# Designing a minibinder against a Bacillota metallopeptidase family protein

The target is a metallopeptidase family protein from unclassified Bacillota, or possibly one domain of it.

Target sequence: MKIDEFSDYVVYVSEKEIPPILLRDLNMGIHVSPKRLEDNEEKDYYIMGEYIQDELGNQVVLYYGSFQYFLEDEPLNIWHKEIMDTIKHELIHHIEAMAGQEDLSFQEDIEVLNRKKSKQKKSRN

Starting binder: MLSKELKAMVADLKKFAKKHPEAFKEFIKFIFKDPDEDHLDFFKEIKEEFDLEELDDPDDVIEALDSLQ

Predicted starting complex, target first:
Amino acid sequence: MKIDEFSDYVVYVSEKEIPPILLRDLNMGIHVSPKRLEDNEEKDYYIMGEYIQDELGNQVVLYYGSFQYFLEDEPLNIWHKEIMDTIKHELIHHIEAMAGQEDLSFQEDIEVLNRKKSKQKKSRN
Amino acid sequence: MLSKELKAMVADLKKFAKKHPEAFKEFIKFIFKDPDEDHLDFFKEIKEEFDLEELDDPDDVIEALDSLQ
């Protein structure tokens, strides 16, 4: 699958296959990077997708170079399945992050009640 | 995914399901349509959290979740 075909399929999935409620607060959308991204800790493991939450907002990135490395000349139905499975995996992280933001409201109430306590709250990655 | 991390994730999703039941049902439908092995492990953990372990069909799980308002 060529990168232009890959990118077109990602747009198609985003517009036609994903329930819009699951894309709520994914303000930066789903993007395609040409990179092949190797995992820093596990040699010969490649990152297919990533959920990123930062000061600019929330996005999903798919790493085309990683897909090409694993899938090579596999038929399009195999590529489509892997793209969808990767998007699903990253959207699980998005939904968990949205659920955790509701817990932050509870955590903020605790911080208000215990204003003298700094550093007791730890972020999760 | 480690079992401890998976259980923590499902506990957060249980809170989400109580607050946003329709969004949670769309999420379950979407994630478990043609699932891979990792998604099946996640589905198993969701079923354990909601005491639905005996249900094999995602549609039956979704129907049971409808009763959990």
């Amino acid at each position: 699958m060529k990168i232009d075909e890959f990118s077109d399929y990602v747009v198609y999935v985003s517009e036609k296959e994903i329930p819009p409620i699951l894309l709520r607060d994914l303000n930066m959308g789903i993007h395609v990077s040409p990179k092949r991204l190797e995992d820093n800790e596990e040699k010969d493991y490649y990152i297919m997708g990533e959920y990123i939450q930062d000061e600019l907002g929330n996005q999903v990135v798919l790493y085309y170079g990683s897909f090409q490395y694993f899938l090579e000349d596999e038929p399009l139905n195999i590529w489509h399945k892997e793209i969808m499975d990767t998007i699903k995996h990253e959207l699980i992280h998005h939904i968990e992050a949205m659920a955790g933001q509701e817990d932050l409201s509870f955590q903020e109430d605790i911080e208000v009640l215990n204003r003298k306590k700094s550093k007791q709250k730890k972020s999760r990655n | 995914m480690l079992s401890k991390e998976l259980k923590a994730m499902v506990a957060d999703l249980k809170k989400f399901a109580k607050k946003h039941p329709e969004a949670f049902k769309e999420f379950i439908k979407f994630i478990f349509k043609d699932p891979d092995e990792d998604h099946l492990d996640f589905f198993k953990e969701i079923k354990e959290e909601f005491d639905l372990e005996e249900l094999d069909d995602p549609d039956d799980v979704i129907e049971a979740l409808d009763s959990l308002q």

All structures and outcomes here come from computer prediction, not measurement, and real binding may differ.

## Round 1

What does A23V do in the binder's second helix?

Prediction: The design is expected to be a stronger binder and becomes the incumbent. Like the alanine before it, binder Val23 rests against target Ile21, and its branched side chain probably covers that hydrophobic neighbor more fully. The gain comes even though binder Phe27 loses touch with target Leu22.

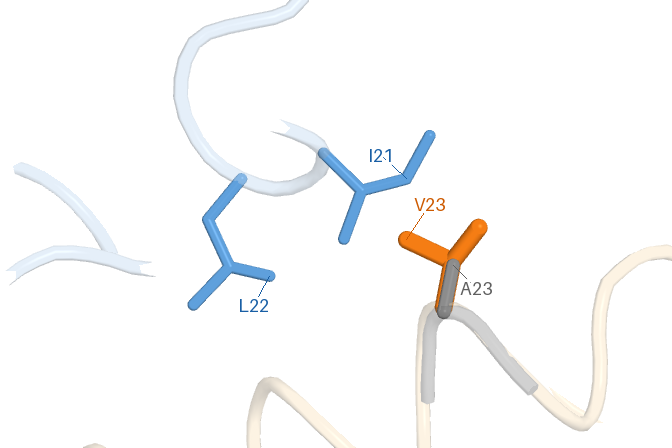
A23V beside target Ile21 and Leu22, with the old side chain gray, the new one orange and target residues blue. Here and below, any dashes link polar atoms that lie close in one sampled model; the text goes by what most predictions agree on, which may be fewer bonds.

## Round 2

How does M9Q + F27R, in the first and second helices, compare?

Prediction: A much weaker binder is expected, so the incumbent stays. Binder Met9 had packed against target Ile92 and Glu96, and binder Phe27 against target Ile92 and Ile95. The variant cannot be placed reliably on the target. Polar and charged groups probably suit this greasy patch poorly, though either swap could be responsible.

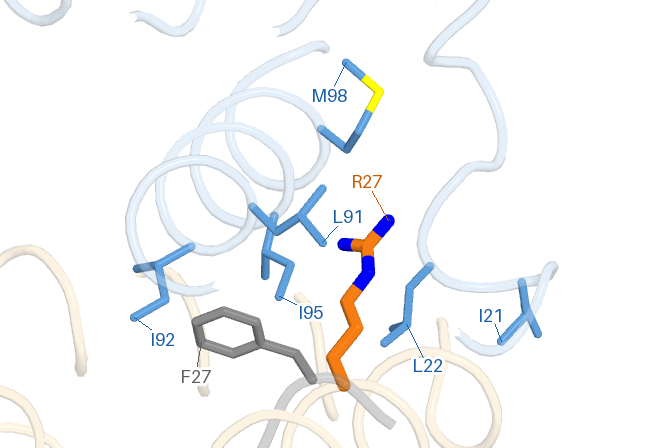
F27R with target Ile21, Leu22, Leu91, Ile92, Ile95 and Met98.

## Round 3

What follows from D12Q + K19N in the first helix?

Prediction: Binding is expected to be about the same, and neither swap is kept. Binder Asp12 sat near the like charge of target Glu96, whereas neutral Gln12 lies against target Ala99 and Phe106. Meanwhile, binder Asn19 only grazes target Glu102, with which Lys19 formed a salt bridge. A gain and a loss may cancel.

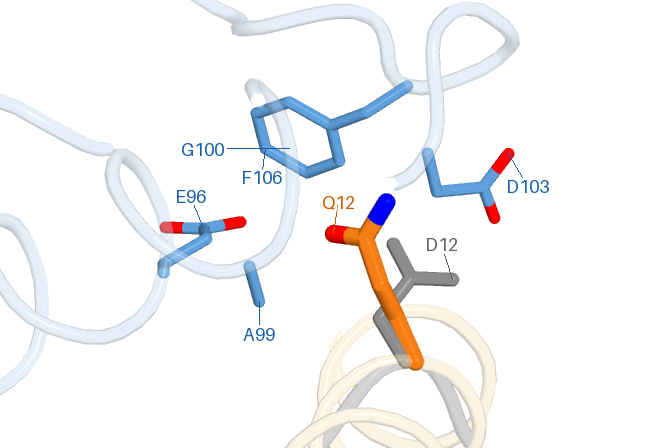
D12Q, with the old binder laid onto the new pose, near target Glu96, Ala99, Gly100, Asp103 and Phe106.

## Round 4

How does the design fare with D12T + F27L?

Prediction: This pair is expected to make a stronger binder, and both swaps carry forward. Binder Thr12 removes the negative charge near target Glu96 and packs against Ala99. Binder Leu27 contacts target Leu22 and Ile95, where phenylalanine contacted Ile92 and Ile95. Less repulsion and a better hydrophobic fit are both plausible, but their shares cannot be separated.

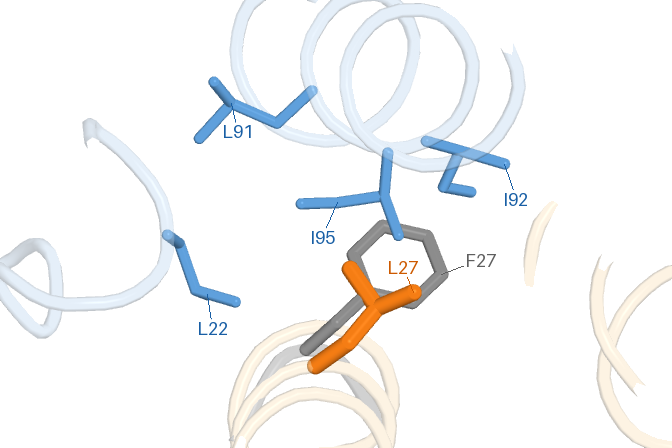
F27L among target Leu22, Leu91, Ile92 and Ile95.

## Round 5

What about D36S + D59K, in a loop and the fourth helix?

Prediction: Little change in binding is expected, and the incumbent stands. Binder Asp36 lay against target Asp85, a like charge, but also formed a salt bridge with target Arg115. Serine gives up both, only brushing target Lys81 and Asp85, so the effects may offset each other. Binder position 59 makes no lasting contact either way.

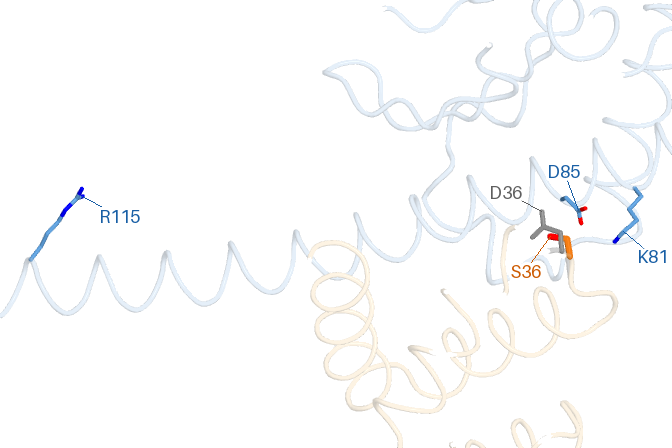
D36S near target Lys81, Asp85 and Arg115.

## Round 6

What happens with the aromatic swaps M9F + L27Y?

Prediction: The result is expected to be a far weaker binder and is set aside. Binder Phe9 keeps methionine's contacts with target Ile92 and Glu96. Binder Tyr27 keeps target Ile95 but trades Leu22 for Ile92. Rigid rings or a partly buried hydroxyl may fit badly, although the contacts alone do not explain so large a drop.

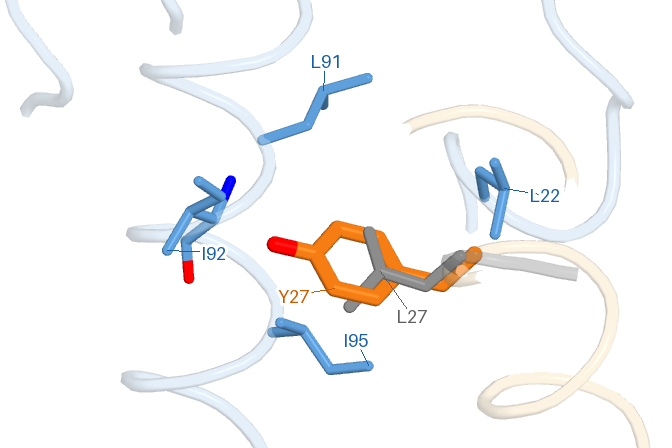
L27Y with target Leu22, Leu91, Ile92 and Ile95.

## Round 7

What is the effect of D56K + E63K, in a loop and the fourth helix?

Prediction: A stronger binder is expected, and this becomes the incumbent. Neither binder position touches the target steadily, before or after, so direct contacts offer no explanation. Both proteins are rich in acidic residues, and turning acids into lysines might ease long-range repulsion.

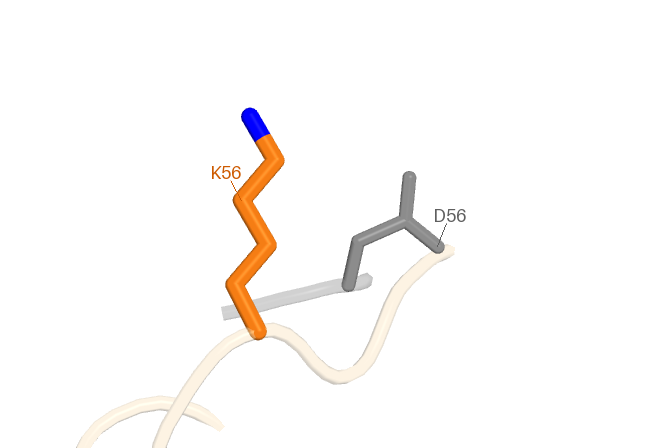
D56K, with no target residue close enough to draw.

## Round 8

How does P35E play out in the loop after the second helix?

Prediction: This single swap is expected to give a much weaker binder and is dropped. Binder Pro35 only skims target Lys81, and glutamate finds no steady partner. On either side, binder Lys33 and Asp34 lose backbone hydrogen bonds to target Lys88 and Lys81, respectively. Proline's rigidity probably holds the loop in a useful shape.

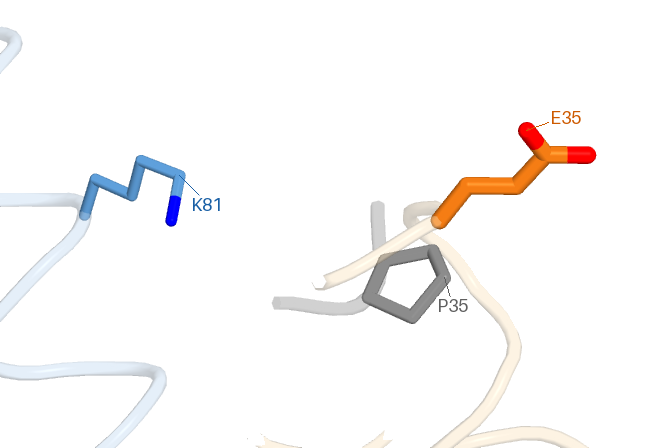
P35E near target Lys81.

## Round 9

What comes of F16I + E37L, in the first helix and that same loop?

Prediction: The design is expected to be a far weaker binder, leaving the incumbent in place. Binder Phe16 spanned target Ile95 and Ala99, but isoleucine reaches only Ile95. Binder Leu37 grazes target Lys81 and Asp85, where glutamate had no steady contact. The pose shifts, and binder Leu13 leaves target Ile95. The ring may help seat the first helix, though its role is not isolated.

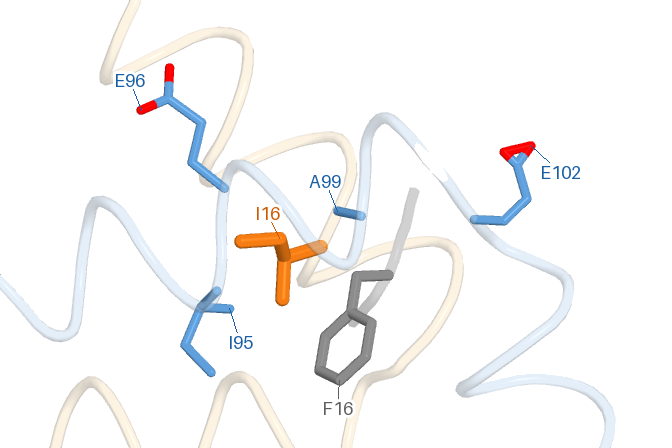
F16I with target Ile95, Glu96, Ala99 and Glu102.

## Round 10

How does I31V + D36S compare with the incumbent?

Prediction: Together they are expected to yield a stronger binder, and both are kept. At the end of the second helix, binder Val31 retains target Ile92 but gives up isoleucine's packing against Lys88. Binder Ser36 still touches target Asp85, without the charge clash or the bridge to target Arg115. D36S brought no net gain in round 5, so the benefit may depend on valine or the changed background.

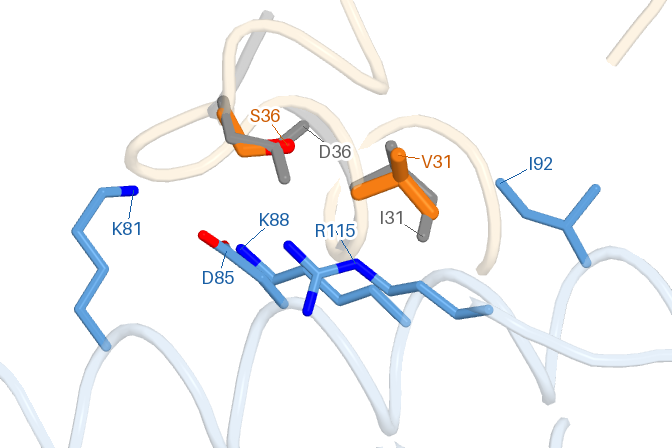
D36S and I31V with target Lys81, Asp85, Lys88, Ile92 and Arg115.

## Round 11

What does S67K do in the fourth helix?

Prediction: A much weaker binder is expected, and the swap is discarded. Neither serine nor lysine contacts the target steadily. Elsewhere, binder His20 leaves target Glu102, and binder Lys33 loses its salt bridge with target Glu17. Why a remote swap does this is unclear, but extra positive charge is evidently no general recipe.

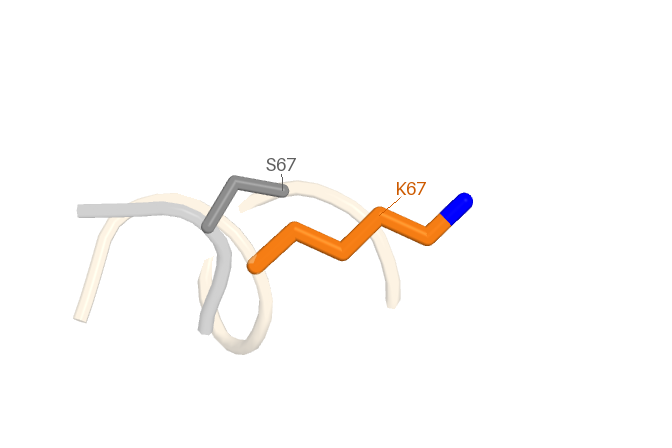
S67K, with no target residue within drawing range.

## Round 12

What follows from K29R + D38A, in the second helix and the loop beyond?

Prediction: The pair is expected to make a far weaker binder, so the incumbent holds. Binder Asp38 formed a salt bridge with target Arg115, while alanine has no stable contact here. Binder position 29 stays off the target, and binder Ser36 stops packing against target Asp85. Losing the bridge may contribute, but K29R could matter too.

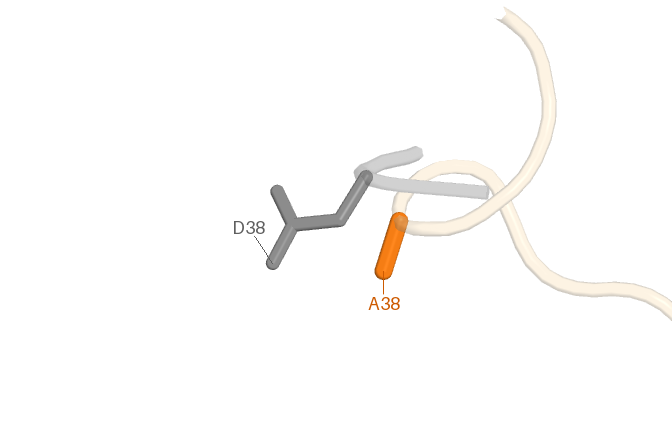
D38A, with the old binder laid onto the new pose and no target residue close enough to draw.

## Round 13

How does the design respond to S3K + D38A + L40D?

Prediction: It is expected to be a stronger binder, and all three swaps carry forward. Binder positions 3 and 40, in the first and third helices, remain off the target. Binder Ala38 again forfeits the bridge to target Arg115, but now packs against target Asp85. Binder Glu37 replaces Asp34 as the salt-bridge partner of target Lys81. Set against round 12, this suggests that the value of D38A depends on how the loop settles.

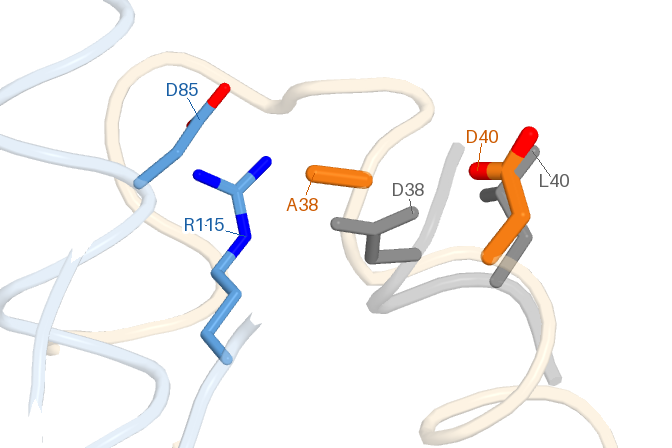
D38A and L40D near target Asp85 and Arg115.

## Round 14

What is the effect of T12Q + E26Q + S36D?

Prediction: A weaker binder is expected, and none of the swaps is kept. Binder Gln12 still meets target Ala99, and binder Gln26 still meets target Pro19, Ile21 and Leu22. Binder Asp36 replaces serine's hydrogen bond to target Asp85 with a charge clash. It gains a salt bridge to target Lys81, but binder Glu37 loses its own. The loop is the likeliest cause, though it is not tested separately.

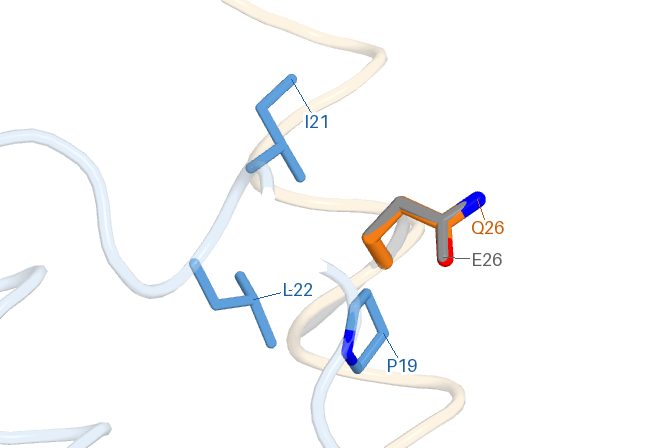
E26Q against target Pro19, Ile21 and Leu22.

## Round 15

What happens with F16Y + E22S + A38G?

Prediction: This combination is expected to be a much weaker binder, and the incumbent remains. Binder Tyr16 keeps target Ile95 and Ala99 and also reaches Glu102. Binder position 22, in the second helix, stays out of contact. Binder Gly38 loses alanine's packing against target Asp85, and the bridge from binder Glu37 to target Lys81 disappears. Glycine may loosen the loop, but the other swaps cannot be ruled out.

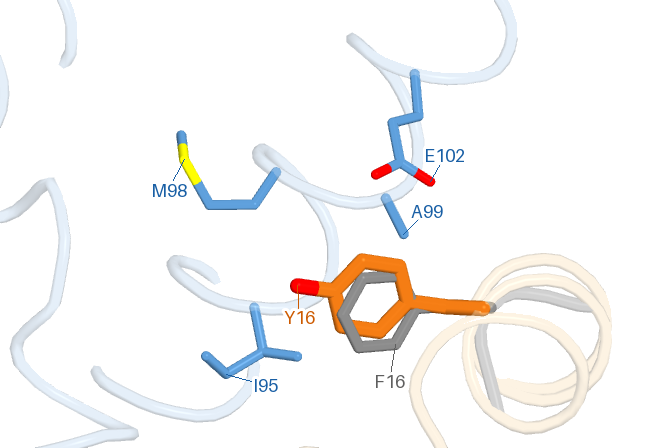
F16Y with target Ile95, Met98, Ala99 and Glu102.

## Round 16

How does T12A + F42D, in the first and third helices, fare?

Prediction: A far weaker binder is expected, and the pair is dropped. Binder Thr12 had rested on target Ala99, and binder Phe42 on target Ile92. No dependable pose emerges for the variant. Placing a charge against a hydrophobic residue is the more obvious suspect, though T12A may contribute.

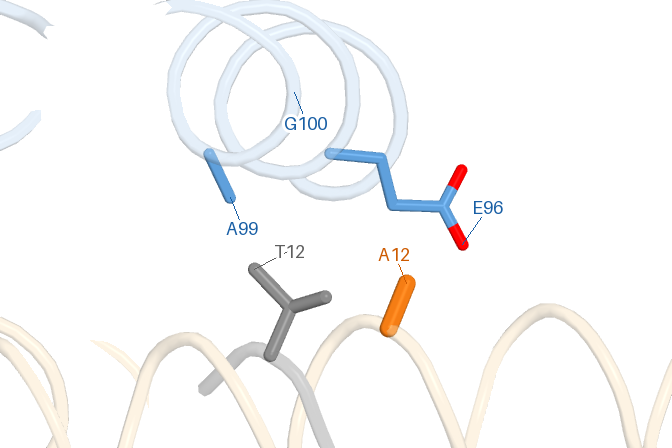
T12A near target Glu96, Ala99 and Gly100.

## The resulting design

The best design is the incumbent from round 13, carrying S3K + D12T + A23V + F27L + I31V + D36S + D38A + L40D + D56K + E63K. It is expected to be a much stronger binder than the starting design, and its interface is predicted with confidence.

Final binder: MLKKELKAMVATLKKFAKKHPEVFKELIKFVFKDPSEAHDDFFKEIKEEFDLEELKDPDDVIKALDSLQ

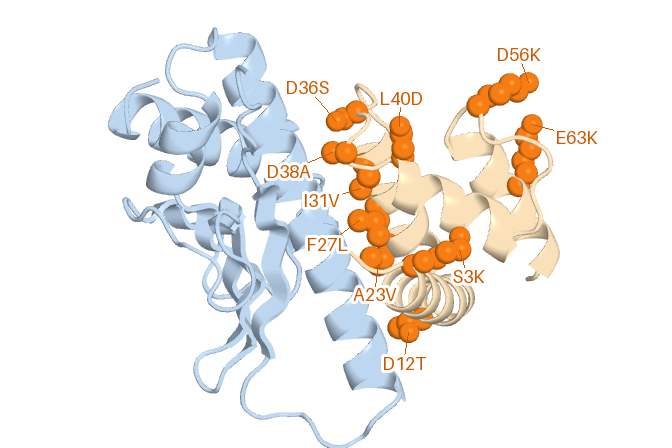
The whole final complex, with the target pale blue, the binder pale orange and side chains that differ from the start as orange spheres.

## What this target wants

The predictions favor nonpolar cover for the target's hydrophobic helical surface. Binder Met9, Leu13, Phe16, Leu27, Val31 and Phe42 gather around target Ile92 and Ile95, while binder Val23 covers target Ile21. Binder Phe30, never varied, reaches target Ile18, Pro19, Leu22, Met84, Lys88 and Leu91.

At the edges, they favor small, neutral side chains near the target's acids: binder Thr12 near target Glu96, and binder Ser36 and Ala38 at target Asp85. Binder Pro35 appears to support a loop in which binder Lys33 and Glu37 pair with target Glu17 and Lys81, respectively.

The predictions argue against charges on the hydrophobic patch and against replacing binder Pro35 with glutamate. Designs that altered Met9 or Phe16, or put glycine at binder position 38, also fare poorly, though always alongside other swaps. Remote lysines accompany both gains and losses, so each needs its own check.